# Editing a minibinder against a STAS domain protein

The target is a STAS domain-containing protein from Natroniella sulfidigena. Its site is mostly helical, with hydrophobic side chains lying among charged ones.

Target sequence: MGVEVEKRNSRRVIISPEDKIDLSNSYGFEKKLQAAYEQGYDEIIVDFKDVERIDTSGLGKLLLFYKKLRERNGELQIINLTNDYIKRMFKIIKLNKIIKIEELEN

Starting binder, 67 residues: MKKELKKEVKEDDEEFKEIMKGLEKFLDRTFKKKSKDYKDFKEALKKMQKNNKKWRKEVLKEIEKLQ

Predicted structure:
């Protein structure tokens, strides 16, 4: 039996922010991301189901953790991105070219 | 049709630059310049800018092929 090298699976966690990822609550979002990162999760999935608003501070957190995860061969992903305003913003900045976004890659 | 498509590319590029400007301000206000987080964020921004430049070049080239 492989040691234990049976990396059956990367460790995955889903973080589900509330309606806003902005300056008013960006610190809480960052704390959740940092905690998942420190616990060694290889794949962090951010569930945008309830997210109606994101500003540059929220975008900044996504980019920061994308880079941190990539340095250890991990991945940041986005699912349930249904808000049209946020979809357009993410298309303009080509976020889907560096972060896997289910709804923007058919 | 080419003219309209090129206009859209230019407008998207302008909005991209506005968003990058906001992210640069966030970076400068949030992190110490010598910190690892500052460096990591800066590298992410550089990659986004490089990807946008490549995207713009490729899209404009494909638009020129249209009849």
């Amino acid at each position: 039996m492989g040691v234990e090298v049976e990396k059956r699976n990367s460790r995955r966690v889903i973080i589900s922010p509330e309606d806003k990822i902005d300056l008013s609550n960006s610190y809480g979002f960052e704390k959740k991301l940092q905690a998942a990162y420190e616990q060694g999760y290889d794949e962090i999935i951010v569930d945008f189901k309830d997210v109606e608003r994101i500003d540059t501070s929220g975008l900044g957190k996504l980019l920061l953790f994308y880079k941190k995860l990539r340095e250890r061969n991990g991945e940041l992903q986005i699912i349930n991105l249904t808000n049209d305003y946020i979809k357009r913003m993410f298309k303009i900045i080509k976020l889907n070219k560096i972060i896997k976004i289910e709804e923007l890659e058919n | 049709m080419k003219k309209e498509l090129k206009k859209e590319v230019k407008e998207d590029d302008e909005e991209f630059k506005e968003i990058m400007k906001g992210l640069e301000k966030f970076l400068d206000r949030t992190f110490k310049k010598k910190s690892k987080d500052y460096k990591d964020f800066k590298e992410a921004l550089k990659k986004m800018q490089k990807n946008n430049k490549k995207w713009r070049k490729e899209v404009l080239k494909e638009i020129e092929k249209l009849q």

Nothing here is measured: structures and outcomes alike are computational predictions. Each variant is compared with its parent, the best design so far. The starting binder has no reliably modelled position on the target.

## F41W

What would you expect F41W to do to binding? Probably weaken it. The binder's second helix gains a larger ring, but neither version settles into a trustworthy pose, so contacts cannot say why. The parent stays.

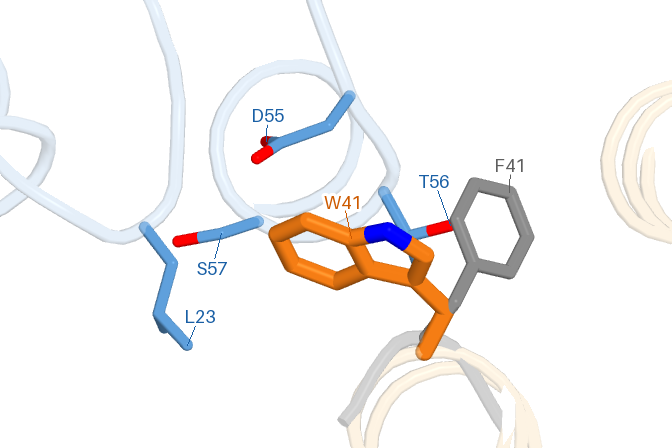
F41W near target Leu23, Asp55, Thr56 and Ser57 (blue), with the old binder laid onto the new pose, the old side chain gray and the new one orange. These views use one predicted model apiece and draw its polar contacts as dashes; only those that persist from model to model count as bonds in the text.

## D12F/F31M/D37H

Is D12F/F31M/D37H positive, negative or null for affinity? Negative, most likely. These edits span both binder helices and the connecting loop. The pose remains uncertain, no single edit can be blamed, and all are dropped.

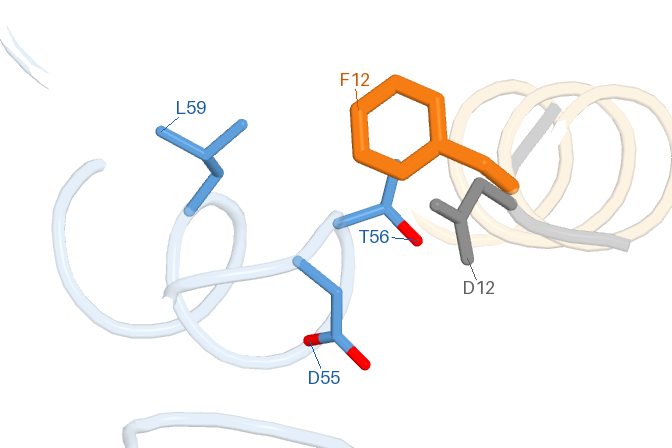
D12F near target Asp55, Thr56 and Leu59, with the old binder laid onto the new pose.

## E15Y

How does E15Y affect the favourability of binding? It is predicted to go up. A credible pose appears, with Tyr15 in the binder's first helix resting against target Met89 and Ile92. An aromatic ring plausibly covers these greasy side chains better than a charged glutamate. This becomes the parent.

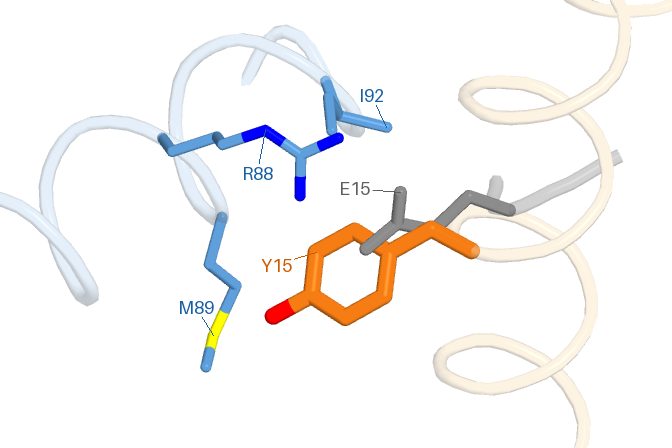
E15Y with target Arg88, Met89 and Ile92.

## Y15E/M20L/D40G

Does Y15E/M20L/D40G strengthen the binder's hold? No, predicted binding gets much weaker, and the pose becomes uncertain again. The binder gives up Tyr15 and Asp40's salt bridge to target Lys67, while Met20 had no consistent contact. Glycine may also loosen the second helix. These effects cannot be separated, and the parent stays.

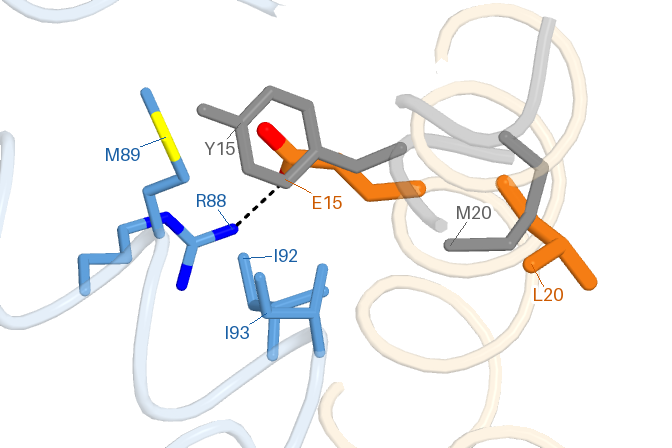
Y15E and M20L with target Arg88, Met89, Ile92 and Ile93.

## F41Y

Does F41Y make a better, worse or equivalent binder? A far worse one, by prediction. The parent's Phe41 lies against target Gly60 and Leu63, but with tyrosine no dependable pose remains. Since tryptophan also fared poorly, this spot may have little room for anything larger than phenylalanine. The edit is dropped.

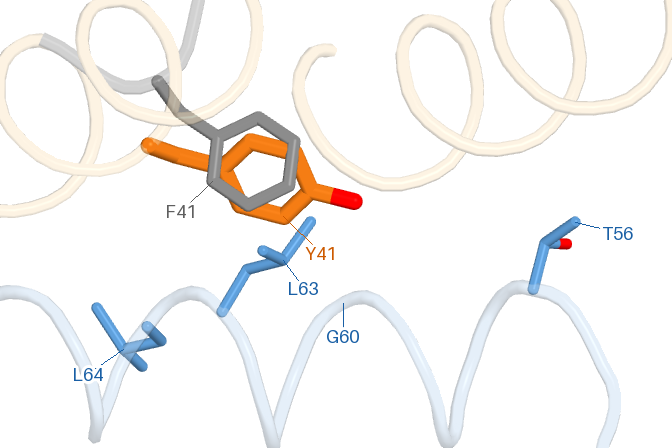
F41Y with target Thr56, Gly60, Leu63 and Leu64.

## A44V

What should A44V do to binding strength? Probably increase it greatly. In the second helix, Ala44 made no lasting contact, whereas Val44 grazes target Leu63, Lys67 and Ile98. Binder Ile19 also meets target Thr56. Valine may fill a small gap, though such light contacts hardly explain so large a gain. This is the new parent.

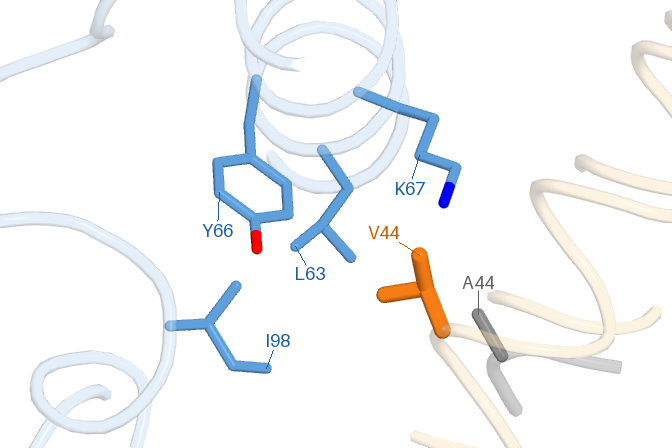
A44V with target Leu63, Tyr66, Lys67 and Ile98.

## F26W/F41V/N51I

How would you rate F26W/F41V/N51I for affinity? Strongly positive, most likely. In the first helix, binder Trp26 covers target Ser57 and Gly60, where phenylalanine covered Gly60 and Lys61. Glycine's lack of a side chain lets a flat ring lie close. Binder Val41 keeps only target Leu64, giving up Gly60 and Leu63. Binder Ile51 presses against target Lys94 and Lys97, presumably along their hydrocarbon stems, where asparagine only brushed Lys97.

Elsewhere, binder Phe16 reaches target Ile92, binder Asp37 reaches target Leu64, and binder Glu43 forms a salt bridge with target Lys67. The binder's Ile19, Leu23 and Phe31 each give up a contact. No edit can take sole credit, and all three are carried forward.

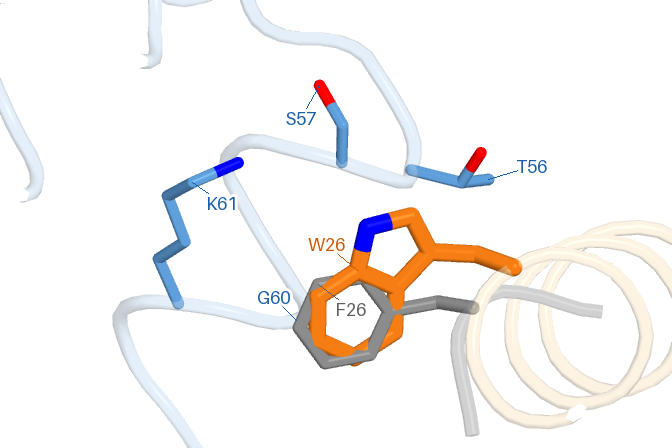
F26W with target Thr56, Ser57, Gly60 and Lys61.

## L23M

Does L23M make binding more favourable? It is predicted to be about the same. Binder Met23 keeps leucine's contacts with target Thr56 and Leu59 and adds Leu63. Either hydrophobic side chain seems adequate, and the parent stays.

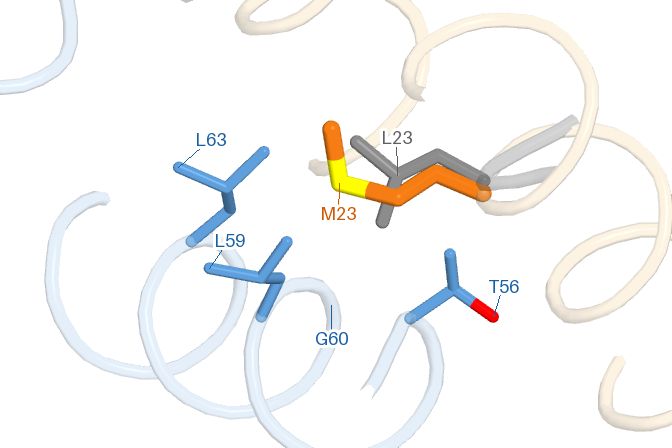
L23M with target Thr56, Leu59, Gly60 and Leu63.

## D12E/Y15N/G22A

Does D12E/Y15N/G22A tighten the hold? No, modelled binding stays roughly where it was. Binder Glu12 adds a salt bridge to target Lys94, while Asn15 keeps target Ile92 but loses Met89. Binder Ala22, like glycine, only skims target Thr56. Gains and losses may cancel, or each may matter little. The parent is kept.

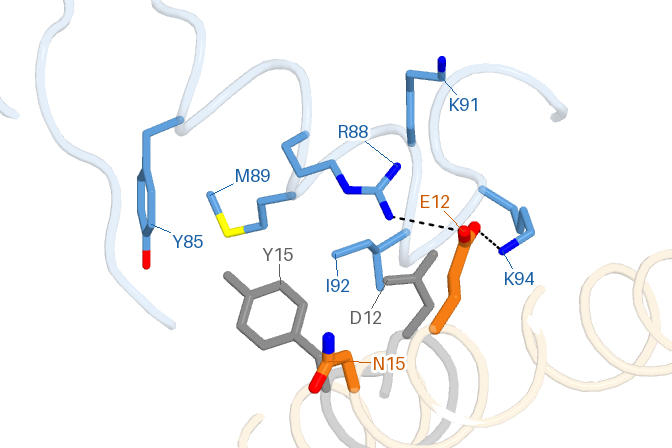
D12E and Y15N with target Tyr85, Arg88, Met89, Lys91, Ile92 and Lys94.

## Y15E/G22D/L27A

Is Y15E/G22D/L27A better, worse or equivalent? Equivalent, as computed. Binder Glu15 trades target Met89 for a salt bridge with Arg88 and still touches Ile92. Binder positions 22 and 27 make little or no contact, before or after. Tyrosine helped earlier, but the interface may now have enough support elsewhere. The parent stays.

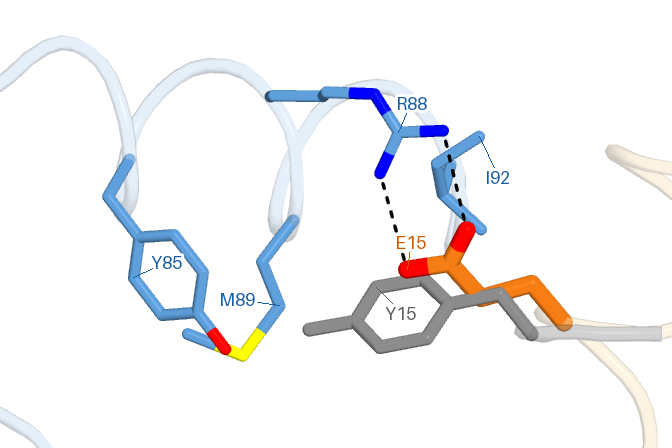
Y15E with target Tyr85, Arg88, Met89 and Ile92.

## W55P

What do you expect from W55P? Probably weaker binding. Trp55, late in the binder's second helix, leans on target Lys94, which proline scarcely reaches. Proline also lacks the backbone NH that helices use for hydrogen bonding, so distortion may contribute: nearby binder Lys47 and Met48 lose target Ile98 and Leu95, respectively, although other contacts form. The edit is dropped.

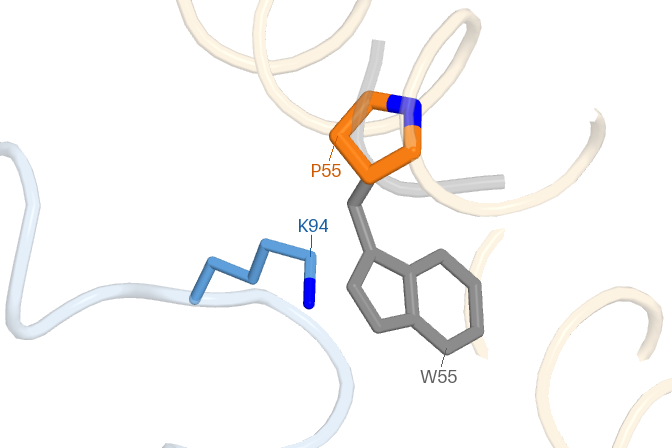
W55P with target Lys94.

## M48Y

Is M48Y positive, negative or null for affinity? Strongly negative, most likely. Binder Met48 sits among target Leu63, Ile93, Leu95 and Ile98. Tyrosine touches the same residues, but binder Asn52 loses its hydrogen bond to target Lys94. A rigid ring with a polar tip probably fits this hydrophobic cluster less well than flexible methionine. The parent stays.

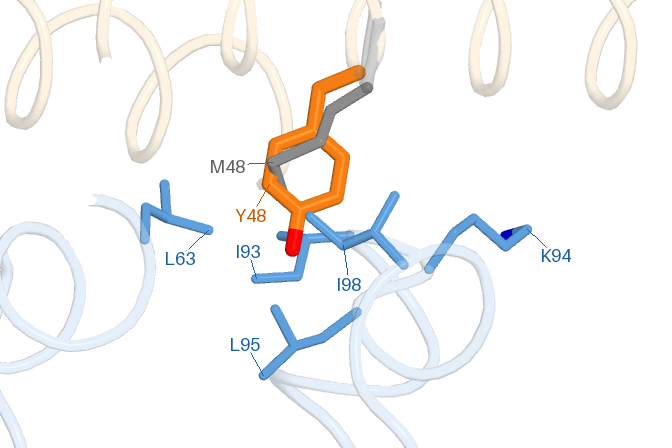
M48Y with target Leu63, Ile93, Lys94, Leu95 and Ile98.

## Y15A

How does Y15A change the favourability of binding? It is predicted to be essentially unaffected. Binder Ala15 loses target Met89 but still meets Ile92, and binder Met20 picks up target Ile93. This single edit suggests the ring is now dispensable. The parent is retained.

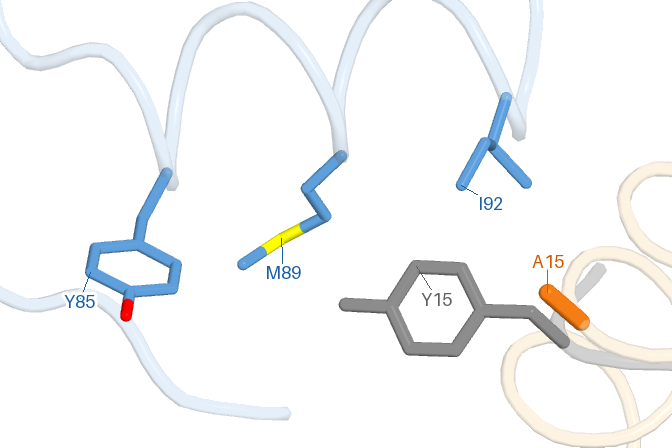
Y15A with target Tyr85, Met89 and Ile92.

## M1S/Y15E/Q49R

Does M1S/Y15E/Q49R strengthen binding? No, the prediction barely moves. Binder positions 1 and 49 make no regular target contact in either form. Binder Glu15 again swaps target Met89 for a salt bridge with Arg88, with no evident net benefit. The parent stays.

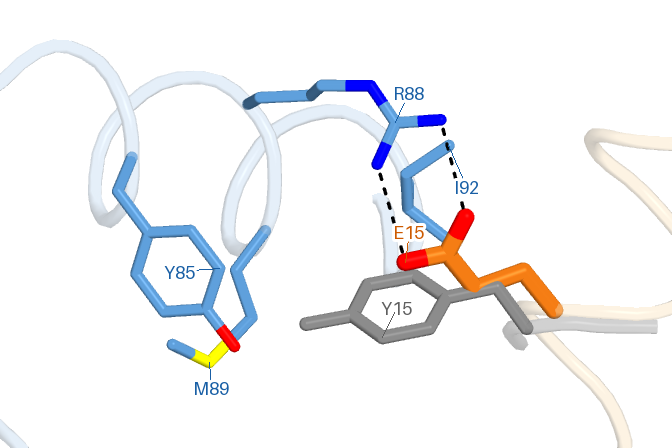
Y15E with target Tyr85, Arg88, Met89 and Ile92.

## Y15I

Is Y15I a better, worse or equivalent binder? It is predicted to be equivalent. Binder Ile15 touches target Ile92, while binder Ile19 takes over target Met89. Neighbours seem able to cover this patch, and the parent remains.

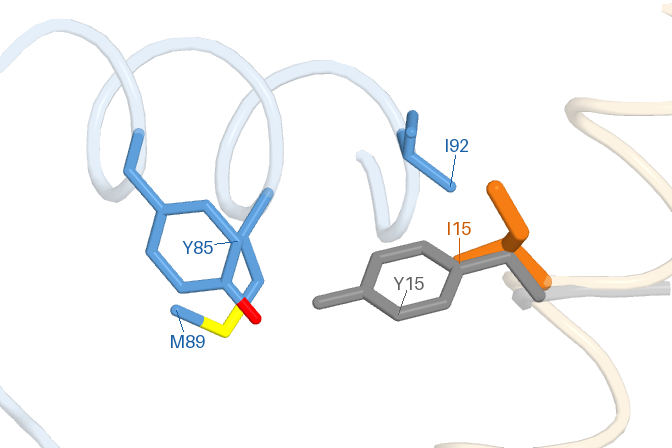
Y15I with target Tyr85, Met89 and Ile92.

## L23I/W26H/E43Q

What might L23I/W26H/E43Q do to binding? Probably very little. Binder Ile23 keeps target Thr56 and Leu59, and the smaller His26 keeps target Ser57 but loses Gly60. Binder Gln43 replaces the salt bridge to target Lys67 with a hydrogen bond. Preserving most contacts may be enough here. The parent stays.

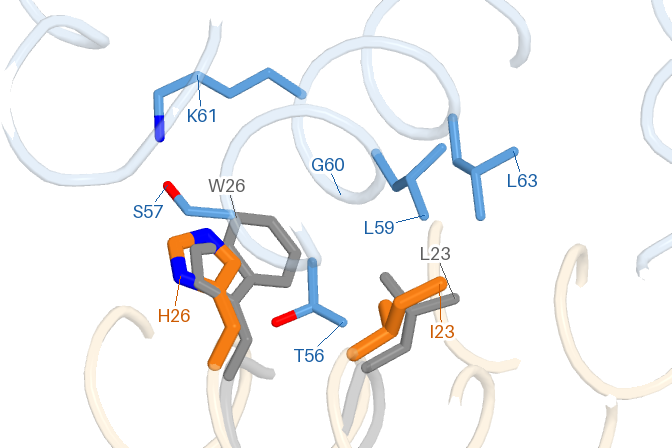
L23I and W26H with target Thr56, Ser57, Leu59, Gly60, Lys61 and Leu63.

## D12Y

How does D12Y rate for affinity? Null, most likely. Binder Tyr12 keeps aspartate's contact with target Ile92 and adds Arg88, but binder Phe16 slips off Ile92. The ring may simply redistribute contact, and the parent is kept.

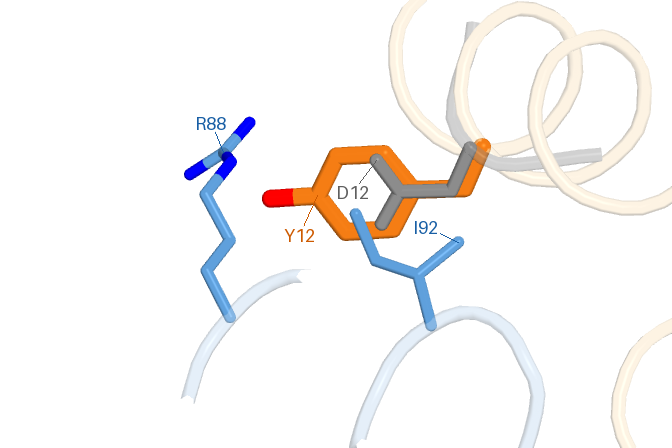
D12Y with target Arg88 and Ile92.

## What this target wants

The best design carries E15Y/F26W/F41V/A44V/N51I. It has a confidently modelled interface and is predicted to bind far better than the start.

Final sequence: MKKELKKEVKEDDEYFKEIMKGLEKWLDRTFKKKSKDYKDVKEVLKKMQKINKKWRKEVLKEIEKLQ

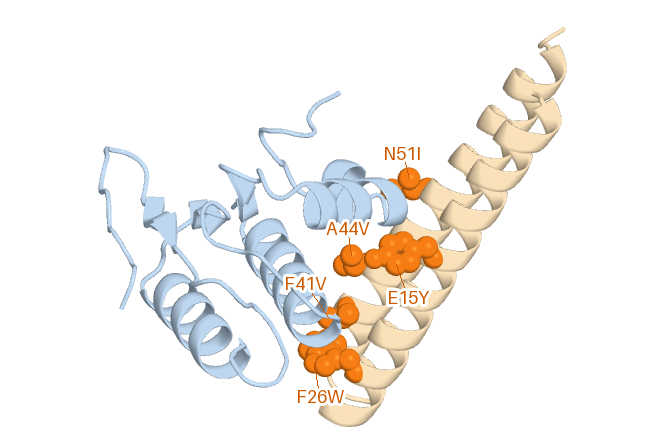
The final complex, with the target pale blue, the binder pale orange and side chains that differ from the start as orange spheres.

The predictions favor compact or flexible hydrophobic side chains on the binder's second helix. Val44, now nestled against target Leu63, Tyr66 and Lys67, is the largest gain traced to one edit. Met48 suits the cluster of target Leu63, Ile93, Leu95 and Ile98. Binder Val41 meets target Leu64, and binder Ile51 and Trp55 cover target Lys94, although Val41 and Ile51 were only tested as part of a group.

Around this core, binder Lys36, Asp37 and Glu43 pair with target Glu71, Lys68 and Lys67, respectively, and binder Asn52 hydrogen-bonds to target Lys94. Added salt bridges from binder positions 12 and 15 bring no clear predicted gain.

The first helix appears more forgiving. The models support a hydrophobic residue at binder position 23, against target Thr56 and Leu59, and accept tryptophan or histidine at 26, beside target Ser57. Binder Phe16 and Ile19 cover target Ile93. Tyr15 helps establish the pose, but small, polar and charged replacements are tolerated once the rest is in place.

The predictions argue against tryptophan or tyrosine at binder position 41, tyrosine at 48 and proline at 55.